Designing a minibinder against SUMO

The target is small ubiquitin-related modifier (SUMO), which cells attach to other proteins to regulate them. All structures and binding changes here are a model's predictions, not experimental observations.

Target sequence: MSEEKPKEGVKTENDHINLKVAGQDGSVVQFKIKRHTPLSKLMKAYCERQGLSIRQIRFRFDGQPINETDTPAQLEMEDEDTIDVFQQQTGGNILKGVVFSF

The site includes the target's strand around V29 to K34, the neighbouring helix around K41 to Q50, and the C-terminal stretch from L95 to F102. The binder has 91 residues and begins without a reliable predicted pose. Each step mutates the working design, the best so far, and is compared with it.

Starting binder: SALIRSIPKAELRIRVIVEYDDRRGVWDMTVEYFRRDPNRPNVFNLIYVEYYVFRTEEAMMAKVRELRAFMGPYEIVIDDEGNPPVYPLPQ

Backbone model:
């Protein structure tokens, strides 16, 4: 007989949710993330994979900027919702490498 | 390459790096291929690199679209501790 640990409170908000991140090039990257995990984790993972600085791109949900501490739960995101990414040159004099990830 | 075609798409990742070379008037492209580490499911190791040169942006973007179509959509998992996939640098 397995011993079952009692849980304090309800953790339904920790279920994973699938989110799409849509780039201006028509690309879509799917993420799986817990509803209470800060979206900064997703944004950092996107930037690391793309070889981009967070300062060079913007993330928006429903037209609104996503703050570092926002979570899918706080923004009331639903499964298969889309985050939009916009690449923005901030006045750089050297053409930085453009990264696509697939 | 036959190596790349042999890898299940779920285990394969591609990173494409493009730069315009002002001196030569061309687009340089580096295509990096990664395979999931068999022992560390959130780690992807570099296994193969291709280099291309294109005279026009249109030709370069056509290659990007070809690679995207080859891979199709893929999923990035942020694990239960909030950790993203890791792409270690070669030593």
């Amino acid at each position: 007989m397995s011993e079952e640990k009692p849980k304090e409170g309800v953790k339904t908000e920790n279920d994973h949710i699938n989110l799409k991140v849509a780039g201006q090039d028509g690309s879509v990257v799917q993420f799986k993330i817990k509803r209470h995990t800060p979206l900064s984790k997703l944004m950092k993972a996107y930037c690391e994979r793309q070889g981009l600085s967070i300062r060079q791109i913007r993330f928006r949900f429903d037209g609104q900027p996503i703050n570092e501490t926002d979570t899918p739960a706080q923004l009331e995101m639903e499964d298969e919702d889309t985050i939009d990414v916009f690449q923005q040159q901030t006045g750089g004099n050297i053409l930085k490498g453009v990264v696509f990830s697939f | 390459s036959a190596l790349i075609r042999s890898i299940p798409k779920a285990e394969l990742r591609i990173r494409v790096i493009v730069e315009y070379d002002d001196r030569r008037g061309v687009w340089d492209m580096t295509v990096e291929y990664f395979r999931r580490d068999p022992n560390r499911p959130n780690v992807f190791n570099l296994i193969y690199v291709e280099y291309y040169v294109f005279r026009t942006e249109e030709a370069m973007m056509a290659k990007v679209r070809e690679l995207r179509a080859f891979m199709g959509p893929y999923e990035i998992v942020i694990d239960d501790e909030g950790n993203p996939p890791v792409y270690p640098l070669p030593q």

Step 1. E75L replaces a glutamate in the binder's fourth strand, whose contacts cannot yet be assigned. The variant ranks lower, and the start remains the working design. Neither has a dependable pose, so contacts offer no explanation.

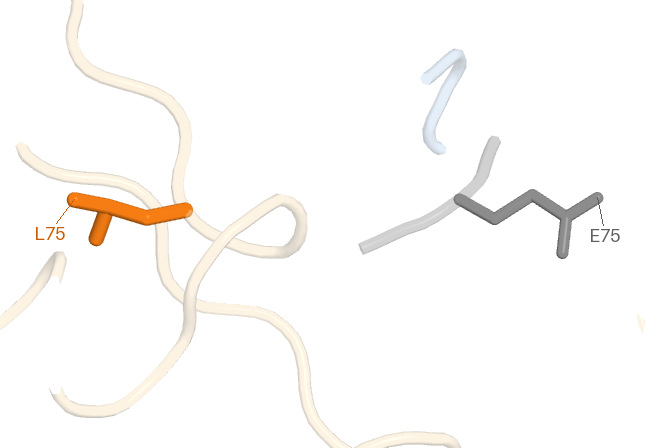
E75L in overlay, with no target residue nearby; close-ups show the old side chain in gray, the new one in orange and target residues in blue. In every panel, a dashed line is a polar contact in that particular model; the text follows the consensus of the predictions, so the two can differ.

Step 2. V16A trims a valine in the first strand, again with no assignable contacts. Predicted affinity increases greatly, and the mutation is kept. A pose now emerges in which A16 makes a backbone hydrogen bond with target F100. Since that bond needs no side chain, the smaller residue probably helps by making room for the strands to pair.

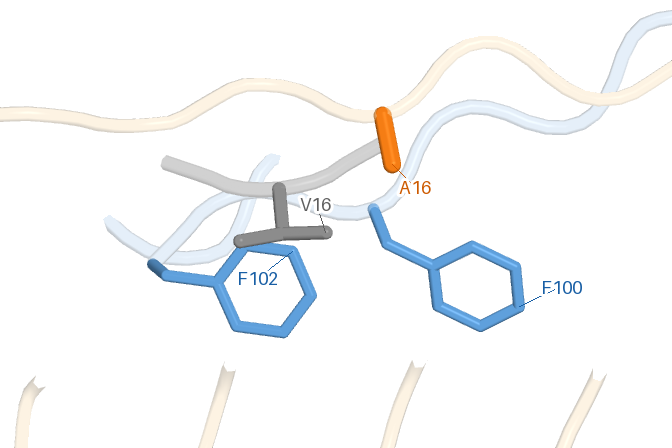
V16A with target F100 and F102.

Step 3. I76E puts a charge in the fourth strand, where isoleucine packs against target V29, F31 and R49 and makes backbone hydrogen bonds with Q30 and K32. Predicted affinity is much lower. Glutamate keeps those bonds and the F31 contact and forms a salt bridge with R49, but no longer reaches V29. Binder V18, Y74 and D80 also lose contacts. An ion pair seems a poor substitute for a close hydrophobic fit.

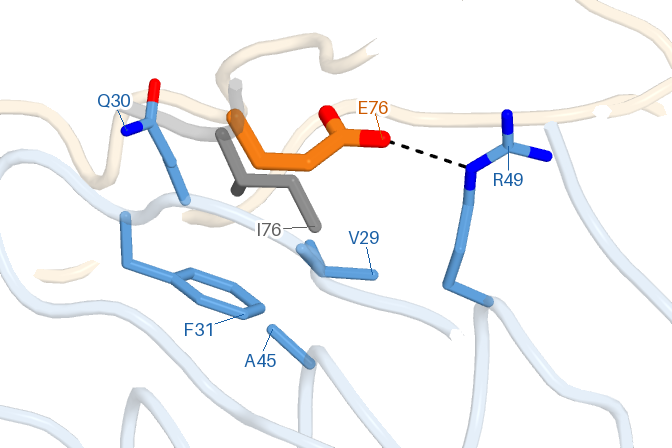
I76E with target V29, Q30, F31, A45 and R49.

Step 4. R15Y changes a first-strand arginine that rests on target V99. The variant ranks higher and becomes the working design. Tyrosine covers both V99 and S101, although binder V18 loses a backbone hydrogen bond with target G97. A broad ring plausibly suits this uncharged surface better than a flexible cation.

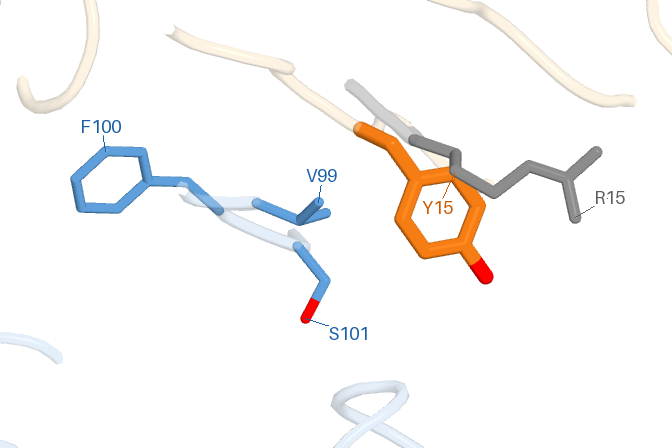
R15Y with target V99, F100 and S101.

Step 5. T30I alters a second-strand threonine that has no lasting contact with the target. By the model, this variant is far less likely to bind. Isoleucine makes no lasting contact either, yet the pose shifts, so the effect may pass through the binder's own fold.

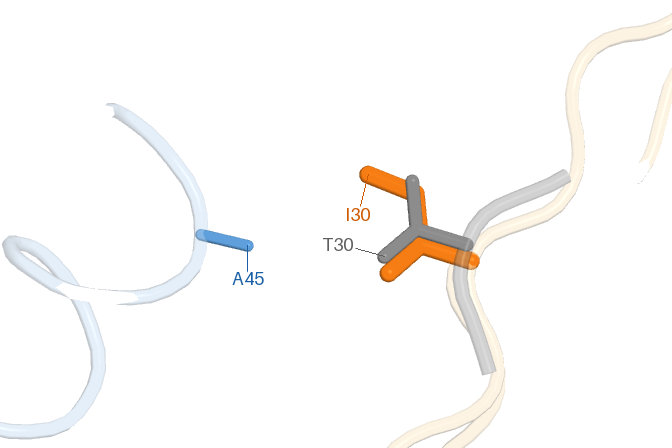
T30I in overlay, with target A45.

Step 6. E75L is tried again, now in a design where the glutamate lies against target K32. Predicted affinity decreases sharply. The binder adopts a different pose, with leucine only grazing target F102. An acid facing that lysine may help hold the strand in position.

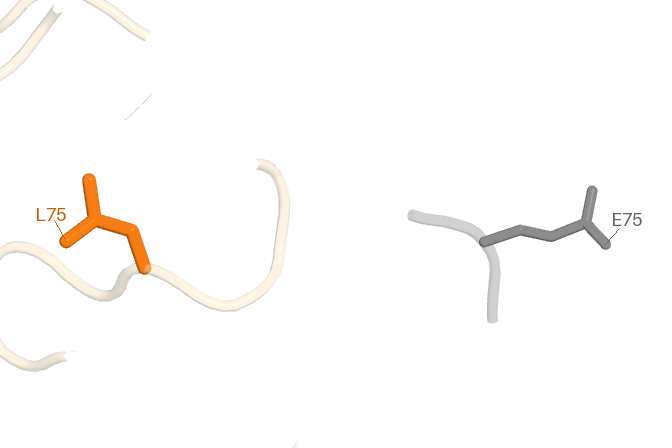
E75L in overlay, with no target residue close enough to draw.

Step 7. E19W enlarges a first-strand residue that only brushes target G97. The design ranks much lower. Tryptophan does pack against G97, so the added contact does not account for the result; the bulk or the lost charge may be responsible.

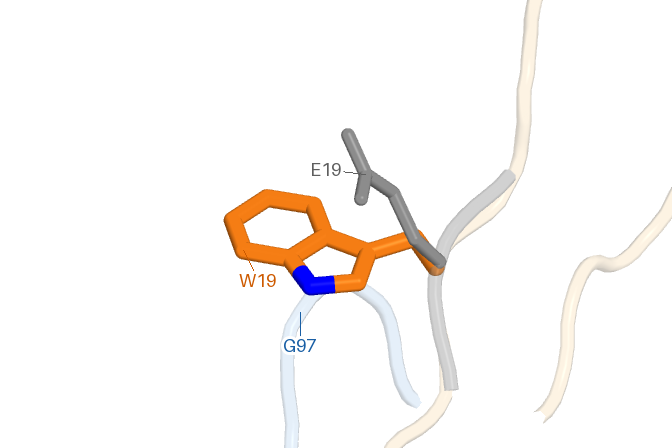
E19W in overlay, with target G97.

Step 8. I76L swaps in an isomer of the isoleucine that sits on target V29, F31 and R49. Predicted affinity falls steeply, and no reliable pose remains. Hydrophobicity alone is apparently insufficient. Isoleucine branches at its beta carbon, which favors strand geometry and may give a fit that neither leucine nor glutamate reproduces.

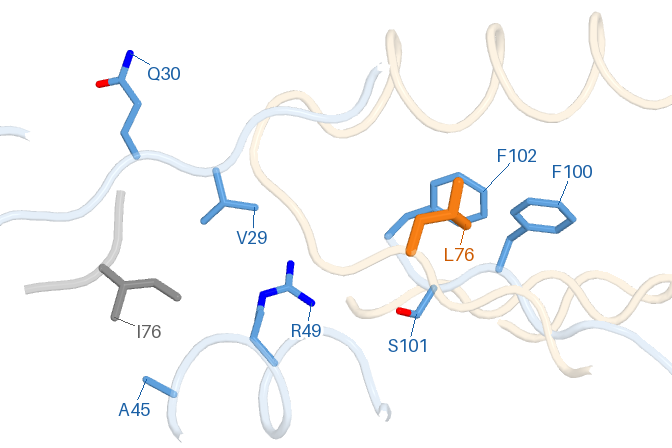
I76L in overlay, with target residues including V29, Q30, A45 and R49.

Step 9. Y15V shrinks the first-strand residue covering target V99 and S101. The model finds the variant much less likely to bind. The pose moves, and valine makes only glancing contact with V99, F100 and S101. It is probably too short to span this surface.

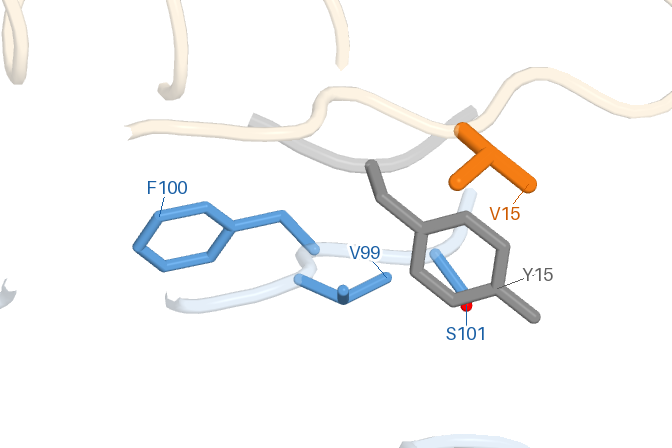
Y15V with target V99, F100 and S101.

Step 10. V64P places proline in the binder's second helix, where valine packs against target F100 and F102. Predicted affinity is far lower, and the model settles on no pose. Proline lacks the amide hydrogen needed for helical hydrogen bonding, so it likely distorts the helix that receives both rings.

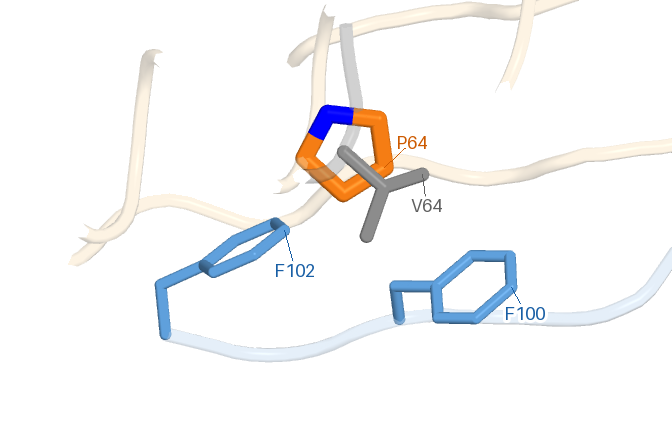
V64P in overlay, with target F100 and F102.

Step 11. Y15F removes only the hydroxyl from the tyrosine on target V99 and S101. The variant ranks far lower and has no dependable pose. A ring is apparently not enough: the polar tip seems to matter too, although the tyrosine's packing contacts do not show why.

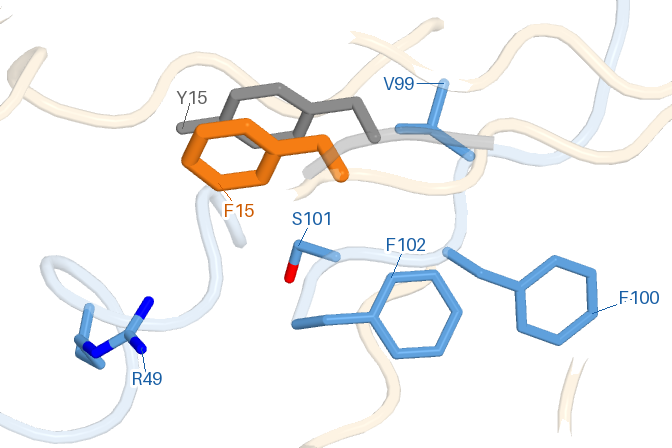
Y15F in overlay, with target R49, V99, F100, S101 and F102.

Step 12. P85Y replaces a fifth-strand proline that makes no steady target contact. Predicted affinity increases, and the mutation joins the working design. Tyrosine reaches target K5 and P6, while binder Y15 gains packing with Q50 and binder P84 with A45. Binder Y74 loses hydrogen bonds to Q30 and Q50, and I78 loses contact with L42. The benefit could come from the ring, from removing a proline from the strand, or from the wider adjustment.

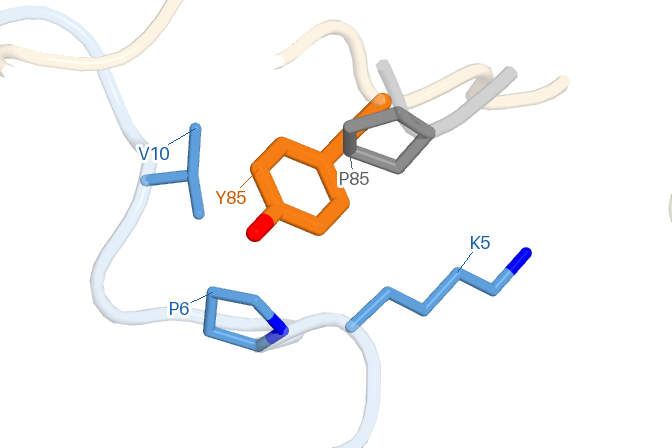
P85Y with target K5, P6 and V10.

Step 13. Y85F takes the hydroxyl off the tyrosine lying against target K5 and P6. Predicted affinity is essentially unchanged, and tyrosine stays. Phenylalanine holds no steady contact; binder Y74 regains its hydrogen bond to target Q50 as Y15 loses its packing there. The K5 and P6 contacts therefore seem dispensable, and are unlikely to explain the previous gain alone.

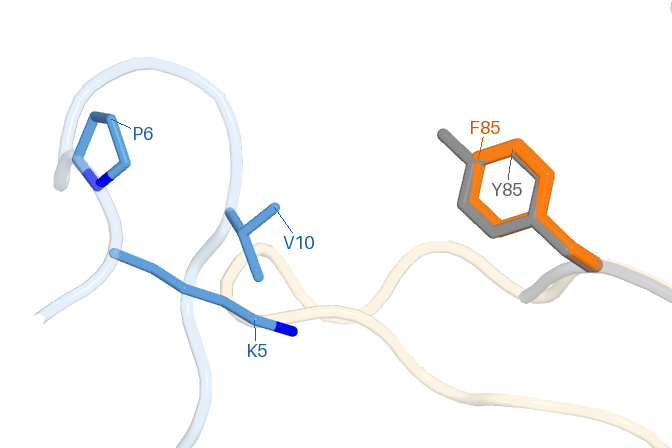
Y85F with target K5, P6 and V10.

Step 14. L67A shortens a second-helix leucine that packs against target F102. The design ranks lower. Alanine still touches F102, but a single methyl group presumably buries less of the ring.

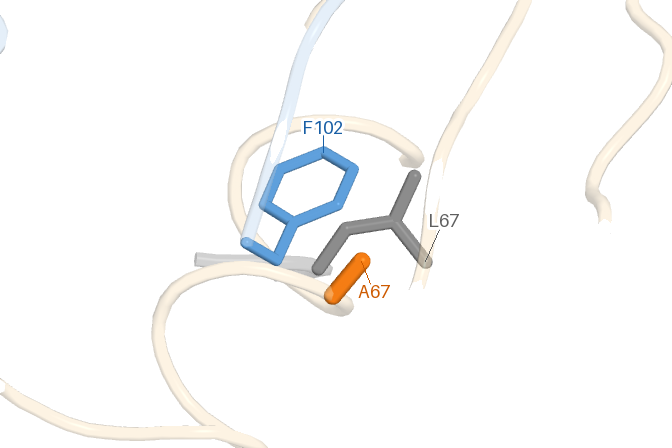
L67A with target F102.

Step 15. E75A removes the fourth-strand glutamate that now packs against target Q30 and K32 and forms a salt bridge with K32. Predicted affinity decreases. Alanine retains only the Q30 contact, while binder I17 picks up one with target V99. Together with the leucine variants, this suggests that the position benefits from a negative charge.

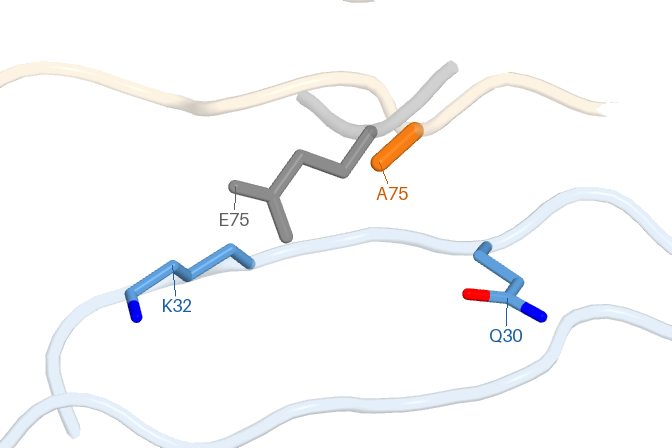
E75A with target Q30 and K32.

Step 16. V53T adds polarity at a third-strand valine with no stable target contact. The variant ranks about the same and is not adopted. Threonine also stays clear of the target, though binder I17 gains a contact with target V99. A similar shape away from the interface probably disturbs little.

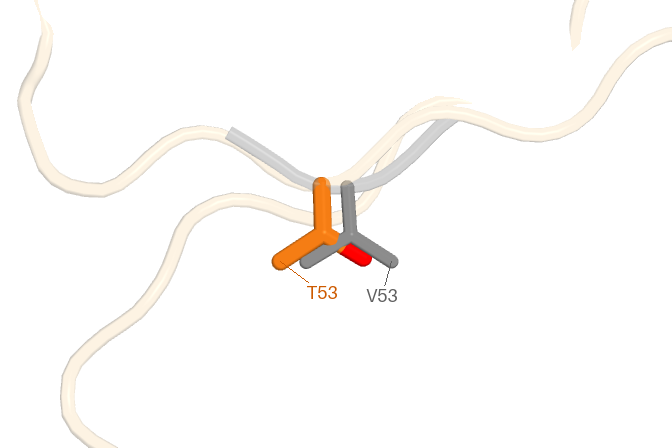
V53T, with no target residue close enough to draw.

Step 17. I78M changes a fourth-strand isoleucine that packs against target F31, I33 and K41 and makes a backbone hydrogen bond with K32. The variant is less likely to bind, by the model. Methionine keeps all these contacts and adds A45, and binder V18 regains its bond to target G97. Contacts thus do not explain the decline; a flexible, unbranched side chain may support the strand less well.

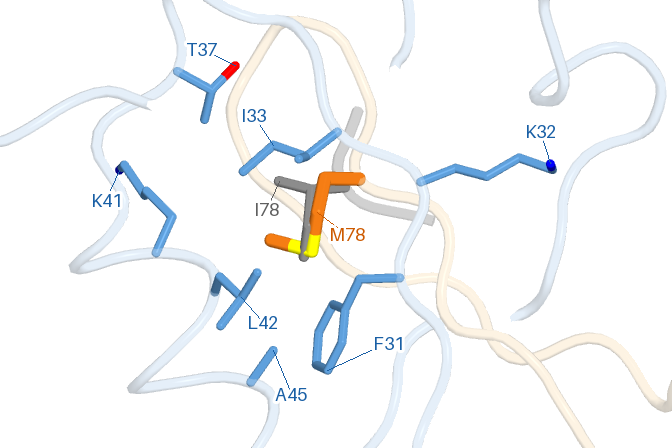
I78M with target residues including F31, I33, K41 and A45.

Step 18. I76K puts lysine in place of the isoleucine on target V29, F31 and R49. Predicted affinity is much lower, with no reliable pose. A positive charge beside R49 is probably unfavorable, but glutamate and leucine also fared badly, so losing isoleucine's shape is the likelier common cause.

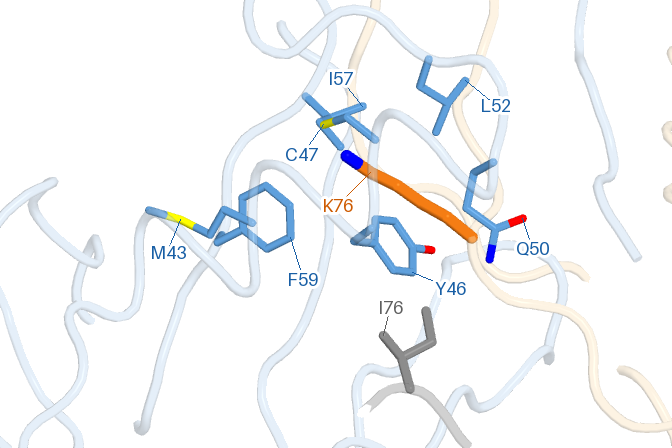
I76K in overlay, with target residues including Y46, C47, Q50 and L52.

The best design carries V16A, R15Y and P85Y. It ranks far above the start and has a confidently predicted interface.

Final binder: SALIRSIPKAELRIYAIVEYDDRRGVWDMTVEYFRRDPNRPNVFNLIYVEYYVFRTEEAMMAKVRELRAFMGPYEIVIDDEGNPYVYPLPQ

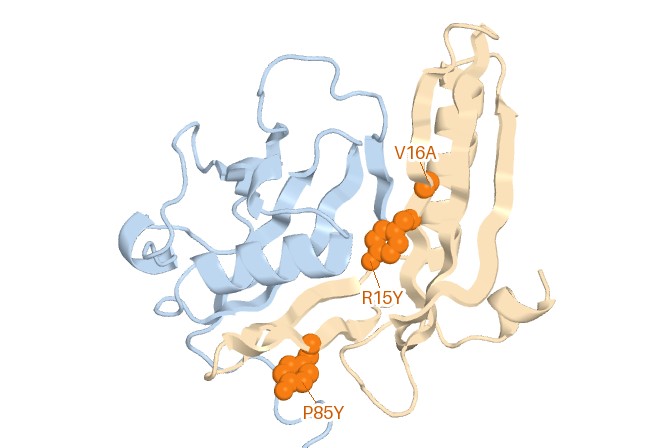
The final complex, with the target pale blue, the binder pale orange and the side chains that differ from the start as orange spheres.

The predictions favor a binder that pairs strands with this target in two places. In the first, binder I14, A16 and V18 make backbone hydrogen bonds with target F102, F100 and V98. Position 16 favors a small side chain. Position 15 favors tyrosine, which in the final design packs against target Q50, G51, V99 and S101 and hydrogen-bonds to the backbone of R49. Binder M61, V64, L67 and M71 give target F100 and F102 a hydrophobic surface, best supplied by an unbroken helix with a full-sized side chain at 67.

In the second pairing, binder positions 76 and 78 bond to the target backbone at Q30 and K32, and both favor isoleucine beside target F31. Binder E75 supplies the preferred acid opposite target K32, and D80 similarly pairs with K34. At position 85, either tyrosine or phenylalanine serves.

The predictions argue against charge or altered branching at 76, methionine at 78, nonpolar replacements at 75, valine or phenylalanine at 15, and proline at 64. They also disfavor tryptophan at 19 and isoleucine at 30, even though the original residues there make little or no contact with the target.